Side-chain replacements in a nanobody directed at Sphingomonas RraB

The target was the ribonuclease E inhibitor RraB from Sphingomonas, or possibly one domain of it: MPNQPNTPIDEARFEAEWEQDQELLAQLAANGDVATIARTVDVSFIGREQALEVLAEAAEDLGFEFGQFVPDEDAEEEGQWRLDLDIVQTIEPEAVKALTRKCLEIEATYSGVEYDGWGCMATTGAND

The starting binder was a nanobody of 118 residues: QVQLQESGGGLVQAGGSLRLSCAASGSISGASASGWYRQAPGKEREFVAAIYYNGRTDYADSVKGRFTISRDNAKNTVYLQMNSLKPEDTAVYYCAVYFPGYRGKDYWGQGTQVTVSS

Predicted complex (target, then binder):
């Protein structure tokens, strides 16, 4: 089993994701986030249950921890599920770009799996 | 859209305990994380604690061992048990809930005052 995805990604898709990532980074900063502090970051994938089960089984080898695996109640299509995976990292721009590339490589490698973004709670600095 | 309302704040002597509650107007069972932040006068907002969907928790170093976060999905409520309170814990405490994916949003409560006297 591969420990890292190795399928080339669509660079136009990466640029579109990076634009959305920058919007999220700006929102987190407005809420007081300090990007250099490591925190739990989740990544979300959608697809049919069987396709996501394959990814869920590989998640630890890919460097993630299991978060949740539930029906996607907001989906218009029947049979859609969501798999959320966790990783502890910073959200500095290069770390986010690397995470986004990794998730798009996963999308390209695992049939029937679509990357649906990342997120985290705002992680502030200590007050003293 | 979810609305959050904190309760359980108040005045307490140092060494005392308080339990904060955060009631949500809608289901929080699909949230990626729920948590608490605090802001003291003249200071920046500070992370206090979070609980994730899978039950893992994170705490600020300043509160580890004294504060415990928990969640009751049946009541759509997040709790913060605060023990061994110190004057430096005095702040307005805010509840926050985060939903995952591209439609994910941060929801914030209006805050509840906690005052710890010596």
């Amino acid at each position: 089993m591969p420990n890292q995805p190795n399928t080339p990604i669509d660079e136009a898709r990466f640029e579109a994701e990076w634009e959305q990532d920058q919007e999220l980074l700006a929102q987190l900063a407005a809420n007081g986030d300090v990007a250099t502090i490591a925190r739990t970051v989740d990544v979300s994938f959608i697809g049919r249950e069987q396709a996501l089960e394959v990814l869920a089984e590989a998640a630890e080898d890919l460097g993630f921890e299991f978060g949740q695996f539930v029906p996607d109640e907001d989906a218009e299509e029947e049979g859609q599920w969501r798999l959320d995976l966790d990783i502890v990292q910073t959200i500095e721009p290069e770390a986010v770009k690397a995470l986004t590339r990794k998730c798009l490589e996963i999308e390209a490698t695992y049939s029937g799996v679509e990357y649906d973004g990342w997120g985290c709670m705002a992680t502030t600095g200590a007050n003293d | 859209q979810v609305q959050l309302q904190e309760s359980g704040g108040g005045l307490v002597q140092a060494g005392g305990s308080l339990r904060l509650s955060c009631a949500a107007s809608g289901s929080i069972s699909g949230a990626s994380a729920s948590g608490w932040y605090r802001q003291a006068p003249g200071k920046e907002r500070e992370f206090v604690a979070a609980i994730y969907y899978n039950g893992r928790t994170d705490y600020a170093d300043s509160v580890k061992g004294r504060f415990t976060i928990s969640r009751d999905n049946a009541k759509n409520t997040v709790y913060l048990q605060m023990n061994s309170l110190k004057p430096e814990d005095t702040a307005v405490y805010y509840c926050a809930v985060y939903f995952p994916g591209y439609r994910g949003k941060d929801y914030w409560g209006q805050g509840t005052q906690v005052t710890v006297s010596s």

The site centred on target strands bearing T40, D42, S44, Q68, R82, D84, D86 and D116 to C120, and extended into the loop beginning at M121. The binder's CDR1 and CDR2 met target T40, D42 and Q68, its CDR3 lay along target D116 to C120, and its framework covered the adjoining loop. Residues are numbered sequentially along each chain, without antibody conventions. All structures and binding outcomes here were computed, and none came from an assay. Each mutant was made from and compared with the template, the best design up to that point.

1. The binder was altered by G30S+Y98F, and its predicted grip on the target was thereby tightened. In CDR1, G30 had only grazed target Q68 and R82, whereas S30 hydrogen-bonded to both, reaching Q68 through its backbone. In CDR3, Y98 had hydrogen-bonded to the backbone of target G119; F98, lacking the hydroxyl, lay against target M121 and A122. Binder F47 and Y52 also closed on that methionine. Either replacement could have supplied the gain, and the pair became the template.

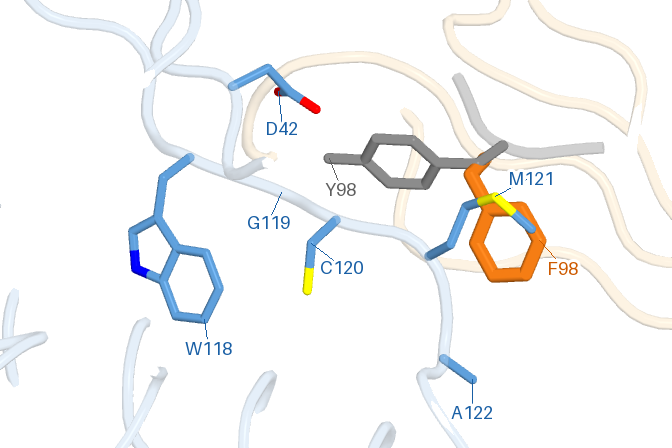
Y98F is shown with the old side chain in gray, the new one in orange and target residues, including G119, M121 and A122, in blue. Each close-up shows one of several predicted models, with close polar atoms joined by dashes; the discussion ignores those that don't recur across predictions.

2. F98V+P100Q rendered the binder far less potent in predicted binding. In CDR3, the smaller V98 retained target M121 but lost A122, while Q100 met target D42 instead of D84, where the proline had rested. The pose shifted, and binder G101 lost its backbone hydrogen bond to target S44. Reduced nonpolar bulk and a less constrained loop were both plausible causes.

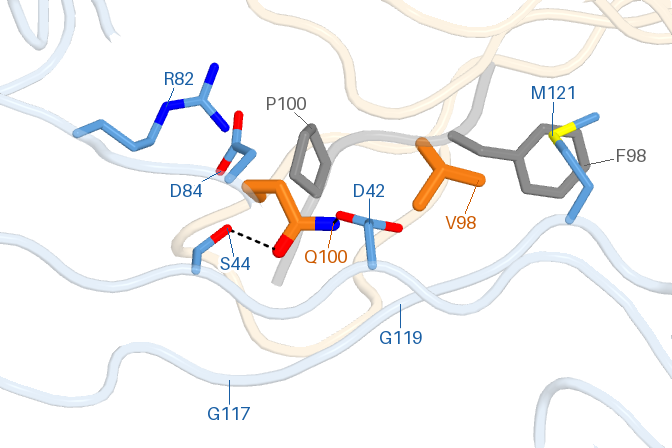
F98V+P100Q is shown among target D42, S44, D84 and M121.

3. What D106K did was sharply reduce predicted binding. Late in CDR3, D106 had made only glancing contact with target Q27, L28, N31 and C120. The mutant could not be placed reliably on the target, so no particular lysine contact explained the cost of reversing this charge.

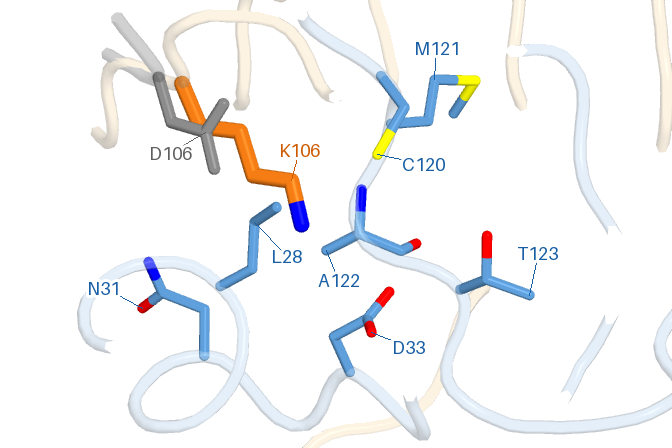
D106K, laid onto the template's pose, is shown near target L28, N31, D33 and C120.

4. With S30N+P100W, the modelled hold on the target was much looser. N30 lost the serine's hydrogen bonds to target Q68 and R82. W100 left target D84, spread across D42 and G119 to M121, and made a backbone hydrogen bond to R82. The binder moved, however, and its G101 lost the bond to target S44, suggesting that the large indole was accommodated at the expense of the loop's fit.

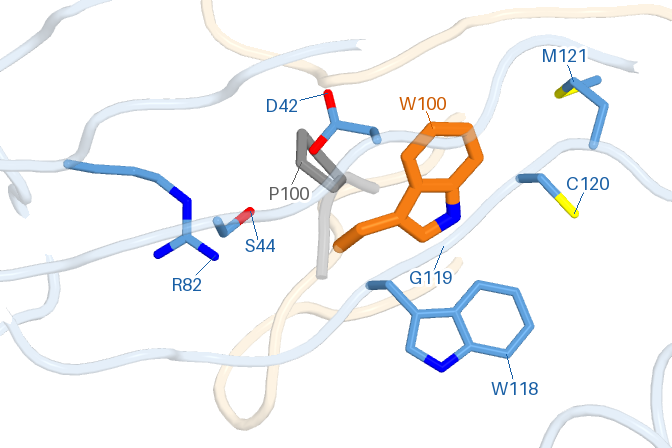
P100W is shown beside target D42, R82, G119, C120 and M121.

5. Y59S+G101M loosened the binder's predicted grip. Position 59 in CDR2 had no lasting target contact with either side chain. In CDR3, G101 had made backbone hydrogen bonds to target D42 and S44, whereas M101 leaned on target R82. Its neighbours were disturbed too: P100 left target D84, and Y102 lost its backbone pairing with target D116. A side chain at 101 may have prevented the loop from lying close.

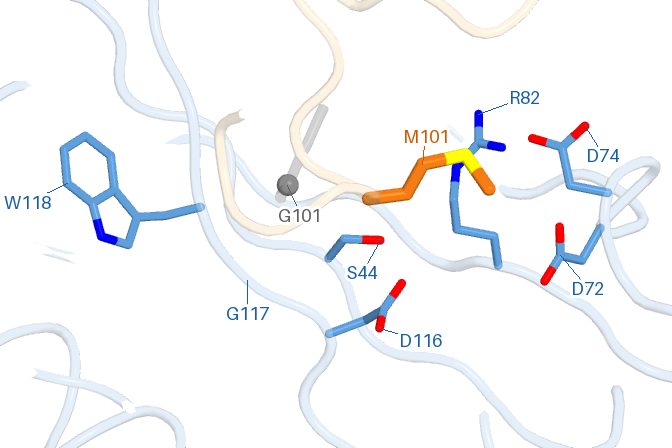
G101M is shown with target S44, R82, D116 and G117.

6. Y59N+P100Y was predicted to make the binder far less potent. Position 59 again lacked a stable partner. Y100 exchanged the proline's contact with target D84 for D42, G119 and C120, much as tryptophan had. The pose changed, and binder Y53 lost its hydrogen bond to target D86. The broad aromatic surface apparently could not substitute for proline's compact ring, although the effect of Y59N was not separated.

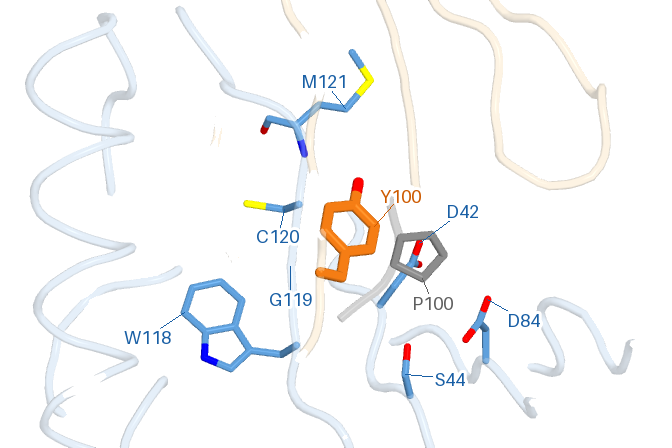
P100Y is shown among target D42, D84, G119 and C120.

7. What F98L did was boost predicted binding. The phenylalanine had lain against target M121 and A122; leucine settled against C120 and M121. Binder F47, A50 and Y52 lost contact with that methionine, but S32 gained a hydrogen bond to target D42, Y52 met target T40, and Y53 met target D84. The smaller, branched side chain probably let CDR1 and CDR2 sit better on the strands. This mutant became the template.

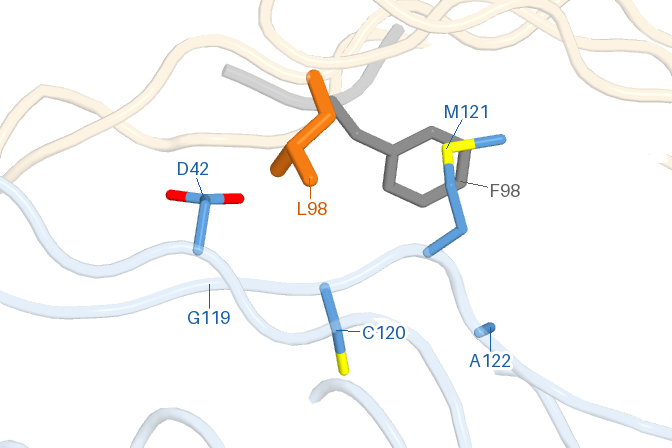
F98L is shown beside target C120, M121 and A122.

8. After A33V, the computed hold was much looser. Both alanine and valine at this CDR1 position touched target M121, and the only contact lost was between framework W108 and target N31. The contacts did little to explain so large an effect, though valine's extra methyl groups may have crowded a closely fitted space.

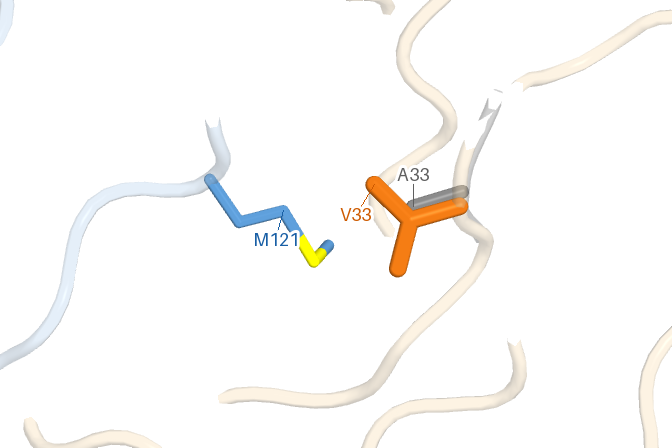
A33V is shown next to target M121.

9. The binder was altered by G101K, and its predicted grip was greatly loosened. Lysine formed salt bridges with target D72 and D74, but glycine's backbone hydrogen bond to target S44 disappeared. In the displaced pose, binder P100 lost target D84 and Y102 lost its backbone pairing with target D116. Complementary charges seemed a poor exchange for a closely seated CDR3.

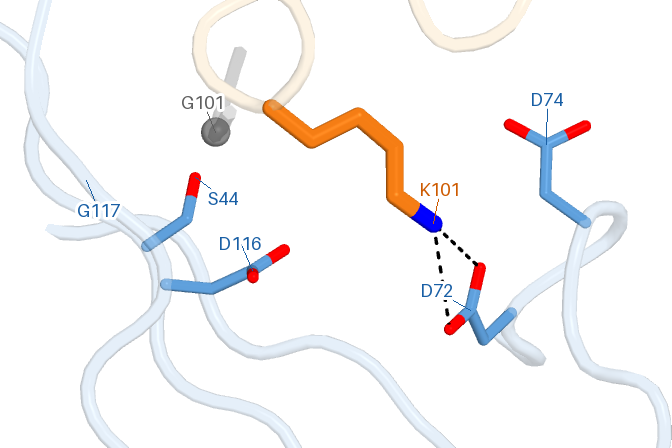
G101K is shown with target S44, D72, D74 and D116.

10. R56K+P100G left the binder far less potent in modelled binding. In CDR2, R56 had hydrogen-bonded to target T40, while the shorter lysine found no consistent partner. G100 gave up target D84 and only skimmed D42, S44 and R82. New bonds from binder R103 to target E17 and Q20 did not compensate. Either the missing guanidinium group or a more flexible CDR3 could have been responsible.

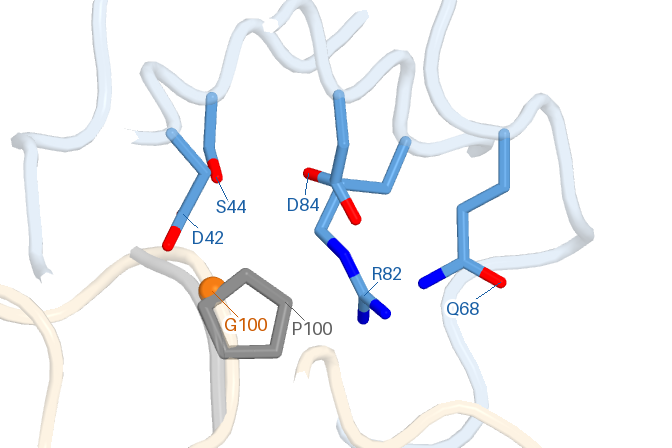
P100G is shown among target D42, S44, R82 and D84.

11. What G101R+R103V did was greatly reduce expected binding. In the template's CDR3, G101 had bonded to target S44 through its backbone, and R103 had just brushed target D74. No dependable arrangement emerged for the mutant, so its contacts could not be interpreted. The outcome was nevertheless consistent with a need for glycine at 101.

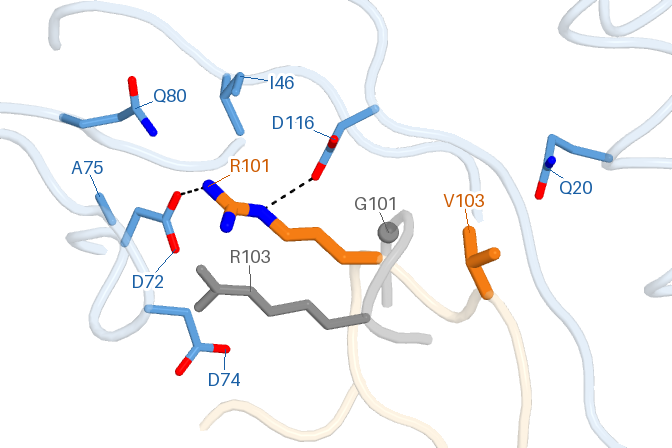
G101R+R103V is shown near target Q20, D72, D74 and D116.

12. With Y53K, the predicted hold was looser. This CDR2 tyrosine had covered target G67, Q68, D84 and D86 and hydrogen-bonded to D86. Lysine stayed against G67, Q68 and D84 and formed a salt bridge with D86, while binder W108 lost target N31. A flat ring with a polar tip presumably suited this strand surface better than a flexible, charged chain.

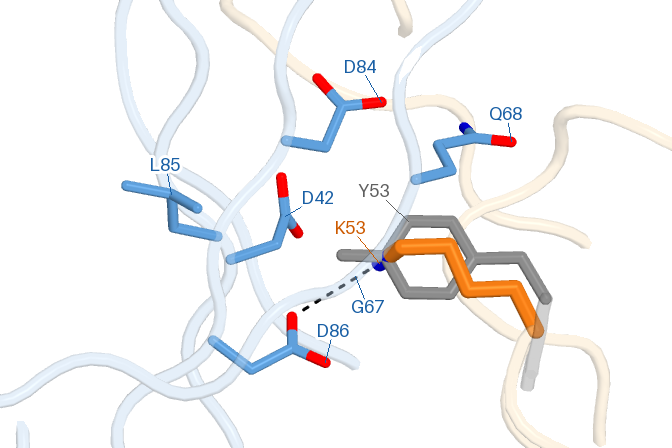
Y53K is shown beside target G67, Q68, D84 and D86.

13. S30N+L98Y loosened the binder's computed grip. N30 preserved the backbone hydrogen bond to target Q68. Y98 lay against target G119 and C120, giving up leucine's contact with M121. That loss suggested a preference for a wholly nonpolar side chain beside the methionine, but a contribution from asparagine could not be excluded.

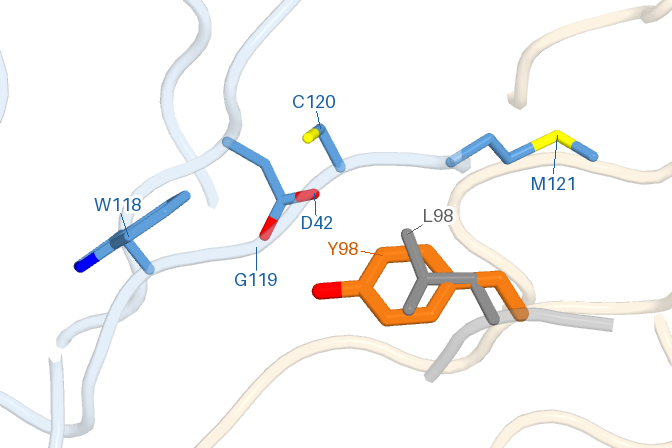
L98Y is shown with target G119, C120 and M121.

14. S30G+D106L rendered the binder less potent in predicted binding. G30 retained the backbone bond to target Q68, and position 106 traded a marginal contact with target N31 for equally marginal ones with M121 and A122. The pose shifted, drawing binder Y53 away from target D84 and D86. This indirect loss may have caused the decline, though it could not be assigned to either replacement.

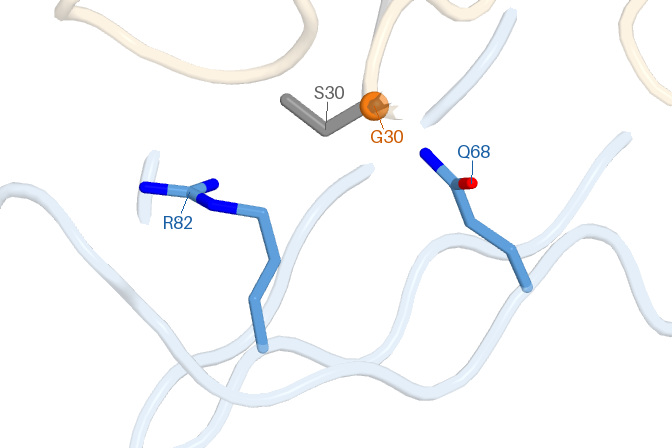
S30G is shown near target Q68 and R82.

15. What G101E did was sharply reduce modelled binding. Glutamate lost the backbone bond to target S44 and brought its negative charge near target D74. Binder Y102 also lost its backbone pairing with target D116, and new contacts from binder R103 to target E17, Q20 and L24 did not offset this. Repulsion may have contributed, but since lysine had also fared badly, removal of glycine was the likelier common cause.

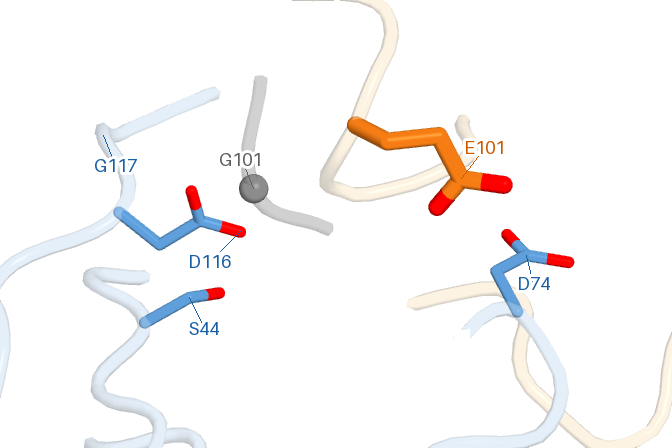
G101E is shown among target S44, D74 and D116.

16. With Y102R+D106T, the predicted hold was tighter. In CDR3, Y102 had rested against target D116 and G117. R102 gave up G117 but preserved the contact and backbone pairing with D116, adding a salt bridge to its carboxylate. T106 had no persistent target contact, where aspartate had grazed target N31. The salt bridge was a plausible source of the gain, although removing a negative charge near an acidic target might also have helped. Both replacements were kept.

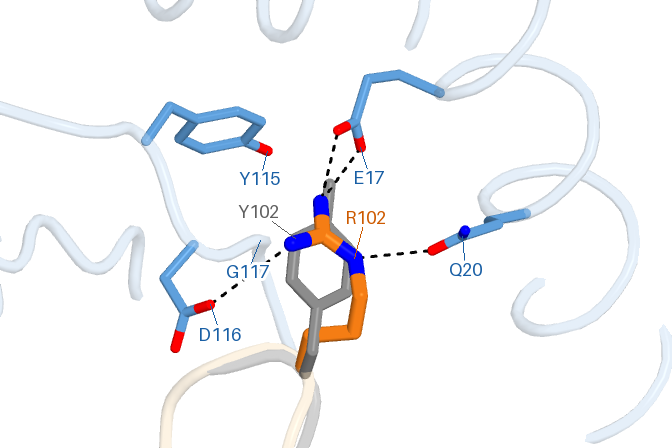
Y102R is shown beside target E17, Q20, D116 and G117.

The best design overall was mutant 16, which carried G30S+Y98L+Y102R+D106T and was predicted to bind far better than the starting nanobody, with a confidently modelled interface.

Its sequence was: QVQLQESGGGLVQAGGSLRLSCAASGSISSASASGWYRQAPGKEREFVAAIYYNGRTDYADSVKGRFTISRDNAKNTVYLQMNSLKPEDTAVYYCAVLFPGRRGKTYWGQGTQVTVSS

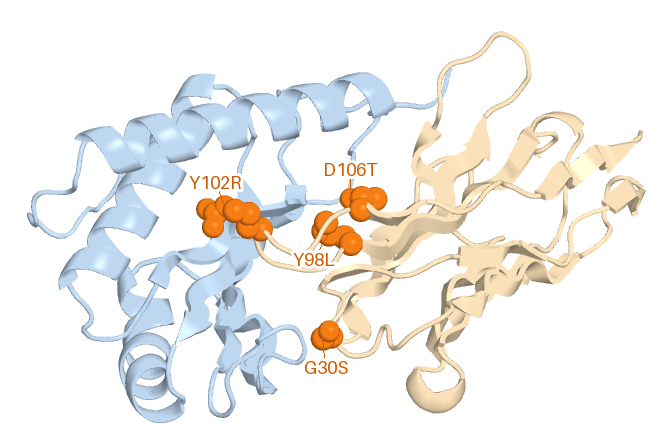
The whole final complex is shown with the target in pale blue, the binder in pale orange and the side chains that differ from the start as orange spheres.

The predictions favored a binder whose CDR3 lay close along the target strands, with P100 against target D84, G101 bonded to target S44 and the backbone of residue 102 paired with target D116. Arginine at 102 complemented that aspartate, though it was tested only together with T106. Around target C120 and M121, they favored nonpolar side chains of modest size: leucine over phenylalanine at binder position 98, and alanine over valine at 33.

On the polar part of the site, the favored design used the binder's S30 backbone at target Q68, S32 at target D42, Y52 and R56 at target T40, and the ring and hydroxyl of Y53 at target D84 and D86. Framework Y37, K43, E46 and F47 held the target loop and nearby residues from M121 to D128, while W108 met target N31.

The predictions disfavored any tested side chain at binder position 101, valine at 33, and lysine at 53 or 106. Every mutant lacking P100 also fared badly, although each carried a second replacement. Positive charge alone was not enough on this acidic target: new salt bridges accompanied weaker predicted binding when they came at the cost of a fitted ring or the backbone hydrogen bonds of CDR3.